# Side-chain replacements in a minibinder against a DUF2442 protein

The target was a DUF2442 domain-containing protein from Hymenobacteraceae, possibly a single domain of it. Its site combined loops with short stretches of helix and strand, offering hydrophobic side chains, acidic groups and exposed backbone.

Target sequence: MKFIVIPPAAKASSQYVRVESAQLVAPYTLAITFNTGETRTVDFGPFLRASHHPAVRAYLDEARFQEFEVVGGNLNWHDYDLIFPVADLYAGSIS

Starting minibinder, 87 residues: MRNYKKITKKDFEEIKEIIEEFAEKEGVDVDIEYRENIYGLNFIDVTYDDEDTGEYLMEYLDENSSFKLLYEIGEYEGRFILKIWLL

In silico complex, binder last:
């Protein structure tokens, strides 16, 4: 008689949430689609306006803000100028 | 946002040593980079070739270090990146 060992349920890819795509839907506001199939709307305006760092505040220029890319499972502005942990994007807790 | 701690150069070297120990034991190649964004948030990128390696590495880090780490995994140019933040 063979025993079939069922491993503990592998934590799904949702344990390693990553960004698949993002779309600008309003000023400083992205609709972010994750590998979970979920889309979350995140407004970065409060974070940018609250910053005292001039390089961060430069992203209040809407043309500069929209130059984001999806790279390596996350949002990336200009080679890590702005990057946020995916967990915070998914939770919507940027500010 | 969560309160992320600065990864000091000393912290990075300790974490890097653990990752290198893992890579030697498992016979895998990894590339390890210490990064900082424009407003001073630090993270570590570990680039590797096999998807499963990242899961084993996270487990090894959690078992062999005292750091509280947050992980993300992505894919870039046919390789995988484990991104590590300090909590």
């Amino acid at each position: 008689m063979k025993f079939i060992v069922i491993p503990p349920a592998a934590k799904a890819s949702s344990q390693y949430v990553r960004v698949e795509s993002a779309q600008l839907v309003a000023p400083y506001t992205l609709a972010i689609t994750f590998n979970t199939g979920e889309t979350r709307t995140v407004d970065f305006g409060p974070f940018l306006r609250a910053s005292h760092h001039p390089a961060v505040r430069a992203y209040l220029d809407e043309a500069r803000f929209q130059e984001f890319e999806v790279v390596g499972g996350n949002l990336n502005w200009h080679d890590y100028d702005l990057i946020f942990p995916v967990a915070d994007l998914y939770a919507g807790s940027i500010s | 946002m969560r309160n992320y701690k600065k990864i000091t150069k000393k912290d990075f070297e300790e974490i890097k040593e653990i990752i290198e120990e893992f890579a030697e034991k498992e016979g895998v190649d990894v590339d390890i980079e210490y990064r900082e964004n424009i407003y001073g948030l630090n993270f570590i990128d570990v680039t590797y070739d096999d998807e499963d390696t990242g899961e084993y590495l996270m487990e090894y880090l959690d078992e062999n270090s005292s750091f509280k780490l947050l992980y993300e995994i992505g894919e870039y140019e046919g390789r995988f990146i484990l991104k590590i933040w300090l909590l």

The structures and binding outcomes described here were all computed, not measured. Each step was made on, and compared with, the best design so far, called the template. Replacements always refer to binder residues.

## W85D

W85, in the binder's fourth strand, rested against target I83, F84 and P85. Replacing it with aspartate was predicted to destabilize the complex severely. No reliable binding mode emerged, probably because a small, charged group could not cover this hydrophobic patch.

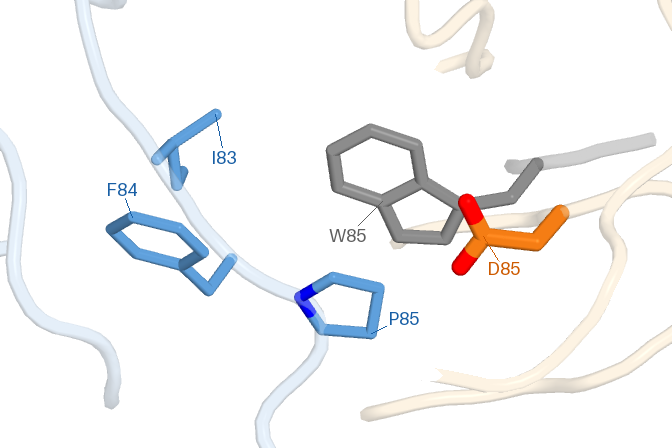
W85D beside target I83, F84 and P85, with the old side chain gray, the new one orange and target residues blue. Only one of the repeated predictions is pictured each time, with dashes for its possible hydrogen bonds; some don't hold up in repeat predictions, and the text doesn't count them.

## E72D

E72, in the third strand, hydrogen-bonded to target N74 and the V86 backbone while contacting P85 and V86. Shortening it to aspartate was predicted to be harmless but brought no gain, so the template stood. D72 lost N74 and P85 yet kept the V86 backbone bond, suggesting that a shorter carboxylate could still do the essential work.

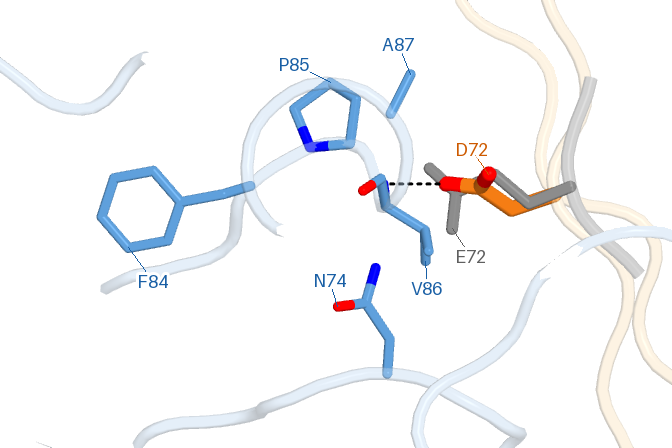
E72D with target N74, F84, P85, V86 and A87.

## Y39T

The loop residue Y39 lay against target F47, V56 and L82 and hydrogen-bonded to the I83 backbone. The threonine variant was a poorer predicted binder. T39 only grazed target H53 and V56, and was presumably too short to fill the hydrophobic space the ring had occupied.

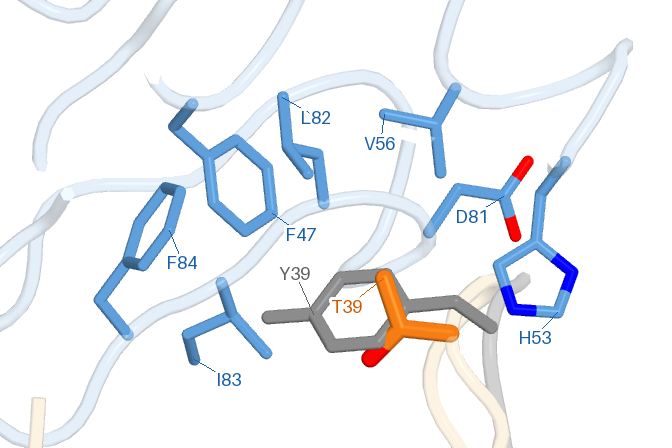
Y39T among target F47, H53, V56 and D81 to F84.

## R2G

R2, in the N-terminal loop, made only marginal contact with target A87 and D88. Glycine was predicted to be tolerated, without improving on the template. G2 hydrogen-bonded to D88 through its backbone, so the arginine side chain appeared dispensable.

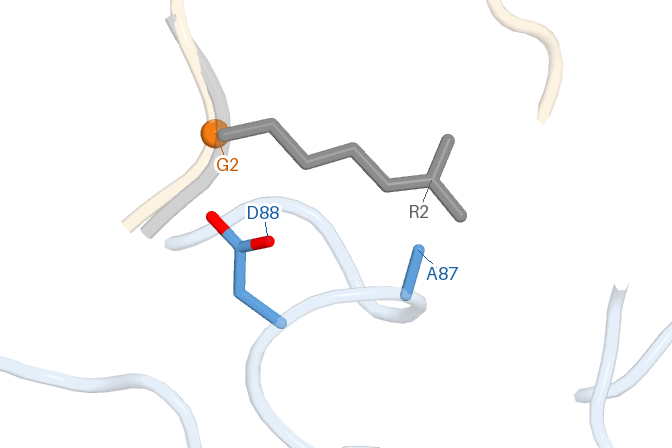
R2G near target A87 and D88.

## I38N

The loop residue I38 contacted target A55 and D81, and its backbone hydrogen-bonded to H53 and the D81 backbone. Asparagine was expected to hurt binding. N38 formed a hydrogen bond to D81 but lost the original contacts, and binder Y39 left target F47. The polar group apparently could not make up for the nonpolar packing that had seated this loop.

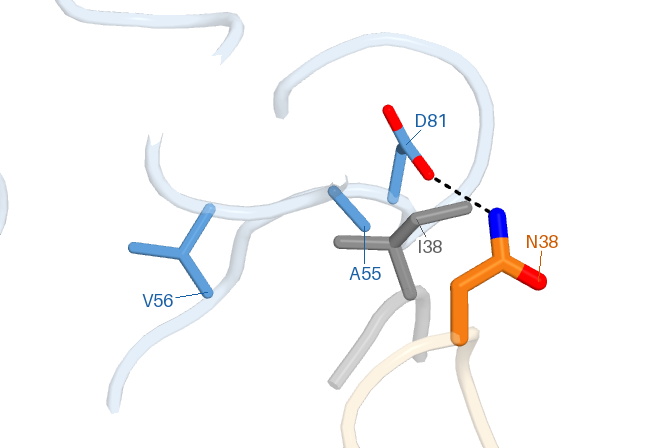
I38N with target A55, V56 and D81.

## E72V

This step put valine in place of E72, the hydrogen-bonding partner of target N74 and the V86 backbone. The change was predicted to be highly damaging, and the binder could not be placed with confidence. Unlike aspartate, valine has no side-chain hydrogen-bond acceptor, which likely left the target backbone unpaired.

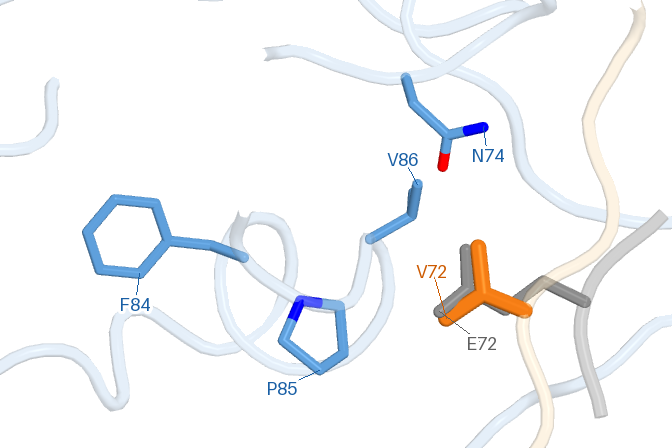
E72V with target N74, F84, P85 and V86.

## E55A

Binder E55, in the second helix, had no persistent contact with the target. Alanine was predicted to stabilize the complex, and this design became the template. The new side chain merely brushed target A9, so contacts did not explain the gain. Alanine's preference for helices, or the removal of a charge, may have contributed.

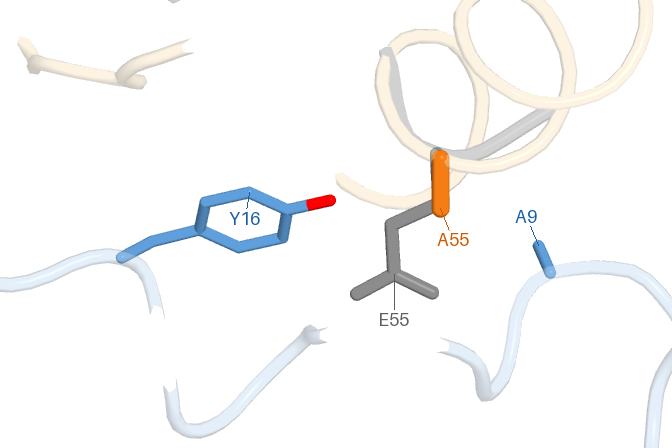
E55A near target A9 and Y16.

## E72I + E75A

Two third-strand glutamates were replaced together: E72, bonded to target N74 and the V86 backbone, and E75, at the fringe of target G72. The result was a far poorer predicted binder, with no dependable bound structure. The valine result made loss of the carboxylate at position 72 a plausible cause, although the two replacements were not separated.

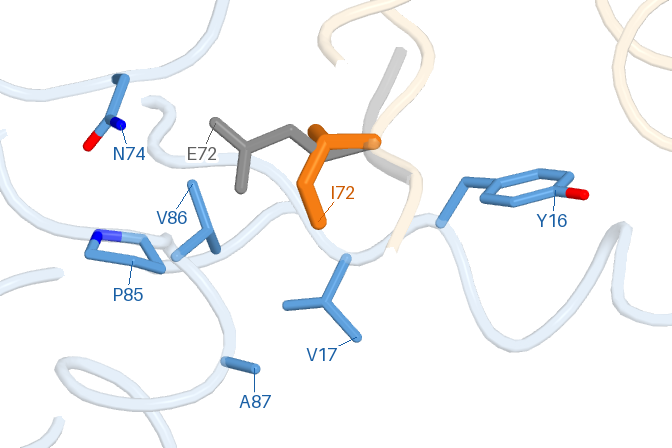
E72I, laid onto the earlier design's pose, with target Y16, V17, N74, P85, V86 and A87.

## K83L

Binder K83, in the fourth strand, leaned on target I83. Leucine was predicted to make little difference and was not retained. It touched target N74, Y80 and I83 only lightly, so its added hydrophobicity seemed to find little to bury.

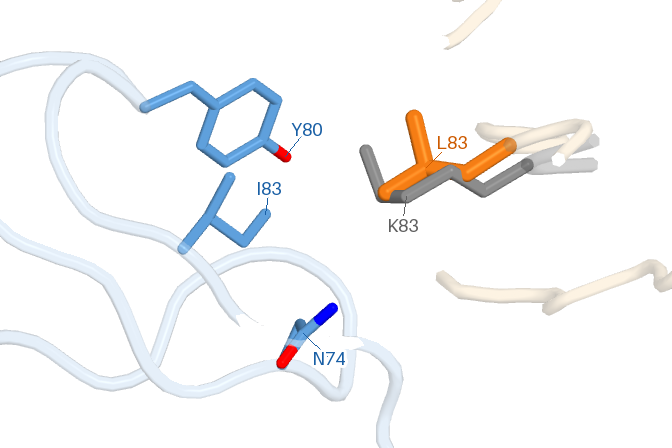
K83L with target N74, Y80 and I83.

## Y39F

In the current template, Y39 contacted target F47, V56, L82 and F84, and bonded to the I83 backbone. Removing its hydroxyl was predicted to be advantageous, and Y39F joined E55A in the template. F39 kept those hydrophobic contacts without the hydrogen bond, while binder E51 gained contact with target S13. Taken with the threonine result, this suggested that the pocket favored a large ring and that the hydroxyl did not repay the cost of burying it.

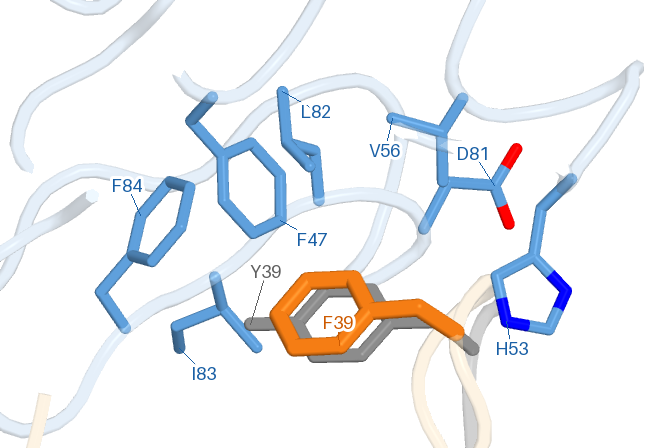
Y39F among target F47, H53, V56 and D81 to F84.

## Y4F

Y4, in the N-terminal loop, lay against target P85 and D88 and hydrogen-bonded to the latter. Phenylalanine here was predicted to be very harmful. F4 retained P85 but lost D88 altogether. In contrast to position 39, this hydroxyl had a charged partner, and their bond probably anchored the binder's N-terminus.

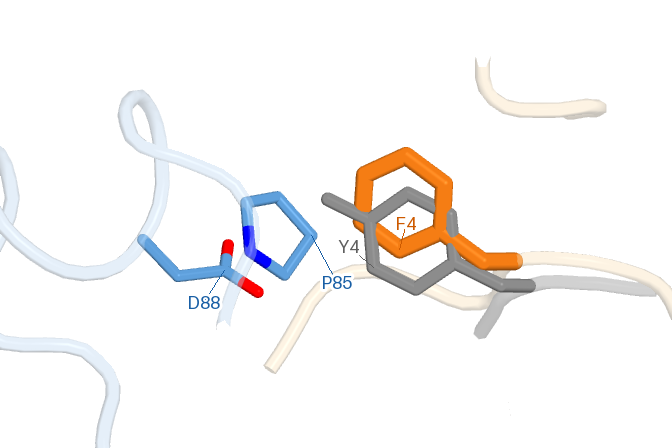
Y4F beside target P85 and D88.

## E72R

Arginine reversed the charge of E72, which had contacted target P85 and bonded to N74 and the V86 backbone. This was predicted to destabilize the complex greatly, leaving the binder's position unresolved. Arginine is bulky and donates hydrogen bonds, whereas a backbone NH needs an acceptor, a mismatch consistent with the other variants at this position.

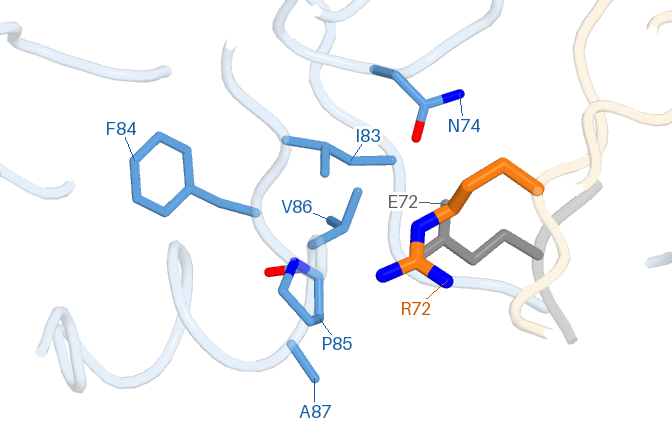
E72R with target N74 and I83 to A87.

## N37T + D45E

N37, in the first strand, contacted target I83 and bonded to its backbone, while D45, in the second, now scarcely reached target Y80. Together the replacements were predicted to be helpful, and both entered the template. T37 made only light contact with target Y80, D81 and I83, but E45 both hydrogen-bonded to Y80 and lay against it. Binder K83 also gained a bond to the target G72 backbone. The longer reach of glutamate offered a possible explanation, though neither replacement was tested alone.

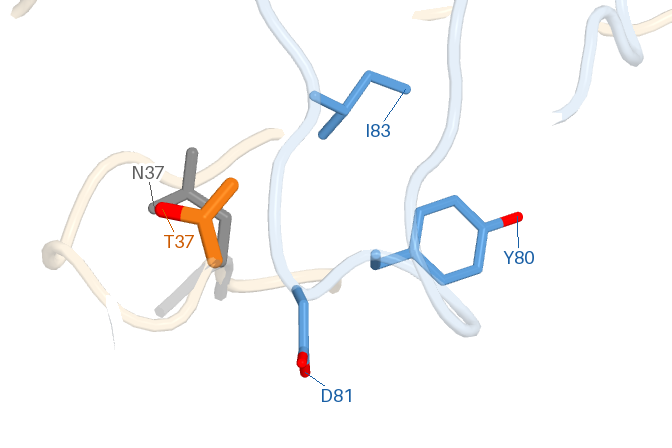
N37T with target Y80, D81 and I83.

## E26N + Y76H

E26, in the first helix, had no lasting target contact, and Y76, in the third strand, rested on target V71. The pair was predicted to be harmless, with no benefit, and the template was unchanged. N26 likewise stayed clear of the target, while H76 preserved the V71 contact.

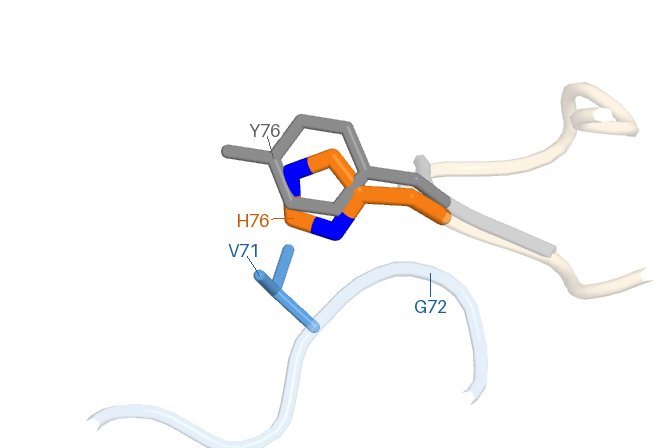
Y76H near target V71 and G72.

## M1Y + G74R

M1 contacted target D88 and paired its backbone with those of S93 and S95. G74, in the third strand, lay just within reach of target R18, G72 and G73. The double replacement was expected to hurt badly, and gave no trustworthy complex. Tyrosine may have disturbed the terminal pairing, or arginine may have crowded the site and repelled R18, but the effects could not be distinguished.

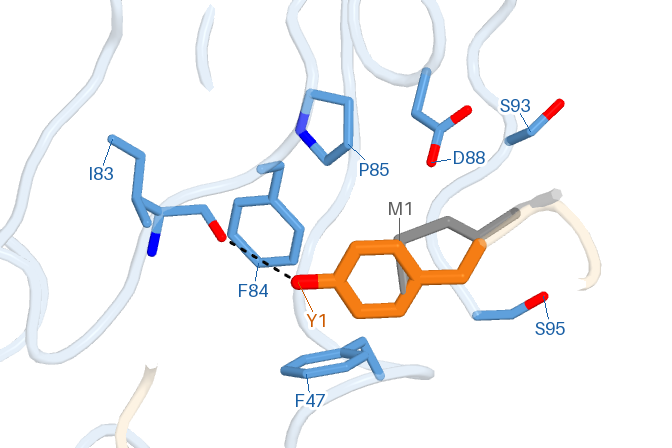
M1Y with target F47, I83, F84, P85, D88, S93 and S95.

## I73A

I73, in the third strand, sat against target S13 and Y16. Truncation to alanine was predicted to be damaging. A73 kept only glancing contact with these residues and R18, suggesting that nonpolar bulk was needed to reach the Y16 ring.

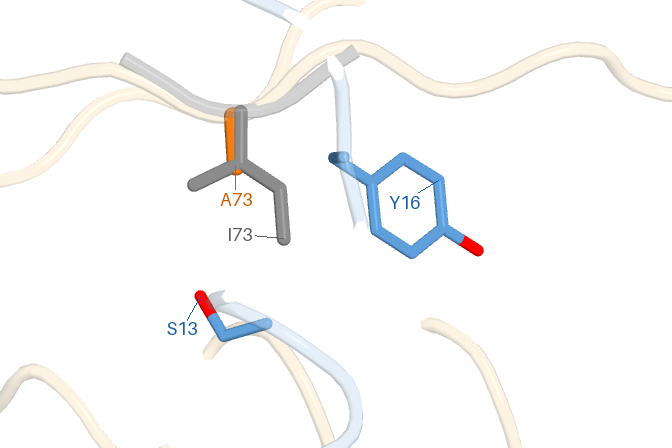
I73A beside target S13 and Y16.

## Y76H

The tyrosine resting on target V71 was again replaced with histidine, this time alone. The variant was neither a better nor a poorer predicted binder and was not adopted. H76 maintained the contact, so a smaller ring seemed sufficient.

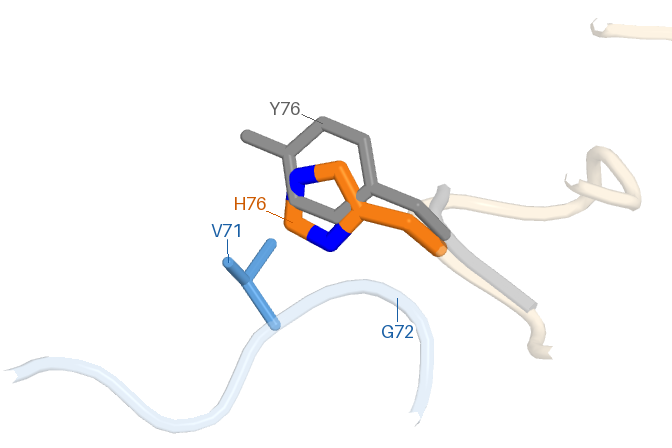
Y76H with target V71 and G72.

## D50Y + D52E

The loop residue D50 had no consistent target partner, and D52, in the second helix, skimmed target P7. Replacing both was predicted to be tolerated, though not enough to displace the template. Y50 found no partner and E52 remained marginal, as might be expected at the periphery of an interface.

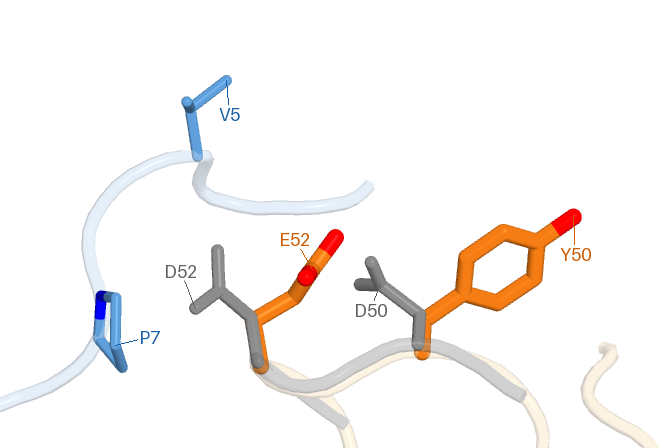
D52E and D50Y near target V5 and P7.

## Y76H + W85Y

Y76 contacted target V71, and W85 covered target F84 and P85. This combination left predicted binding essentially unchanged and was not carried forward. H76 kept V71, and Y85 kept P85 but not F84. Set against the aspartate result, this suggested that position 85 needed an aromatic or similarly broad surface, though not necessarily tryptophan.

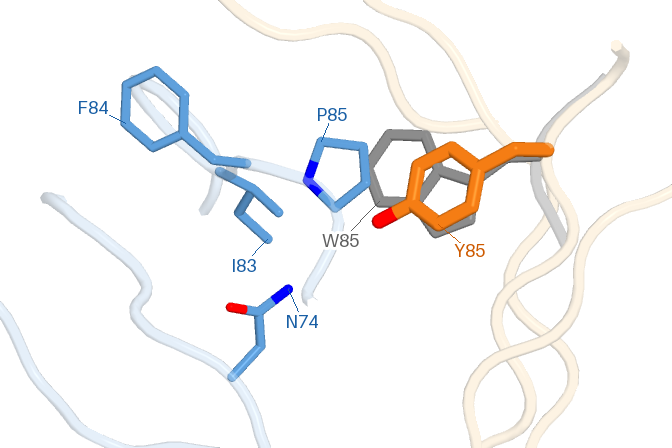
W85Y with target N74, I83, F84 and P85.

## The resulting design

The best design carried N37T + Y39F + D45E + E55A. It was a far better predicted binder than the starting sequence, and its interface was modelled with confidence.

Final sequence: MRNYKKITKKDFEEIKEIIEEFAEKEGVDVDIEYRETIFGLNFIEVTYDDEDTGAYLMEYLDENSSFKLLYEIGEYEGRFILKIWLL

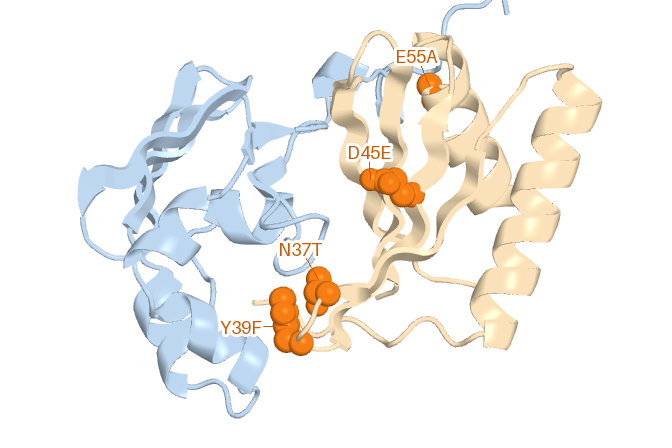
The whole final complex, with the target pale blue, the binder pale orange and side chains differing from the start shown as orange spheres.

## What the target favors

The predictions favored a binder that gripped the target segment from Y80 to D88 with both nonpolar surfaces and well-placed hydrogen bonds. The polar anchors were a carboxylate at binder position 72, facing the target V86 backbone, and a tyrosine at position 4, bonded to target D88. Hydrophobic contact was best supplied by phenylalanine at 39, against target F47, L82 and F84, by isoleucine at 38 and 73, and by an aromatic ring at 85, over target P85.

The models also favored alanine at binder position 55 and, as a pair, threonine at 37 with glutamate at 45, near target Y80. Positions 2, 26, 50, 52, 76 and 83 accepted the replacements tried without predicted gain.

The predictions argued against nonpolar or basic residues at 72, removal of the hydroxyl at 4, small or polar side chains in the hydrophobic positions, and enlarging positions 1 and 74 together. A hydrogen bond had to be judged by its surroundings: the same loss of a tyrosine hydroxyl was predicted to help in a hydrophobic pocket and to hurt greatly beside a carboxylate.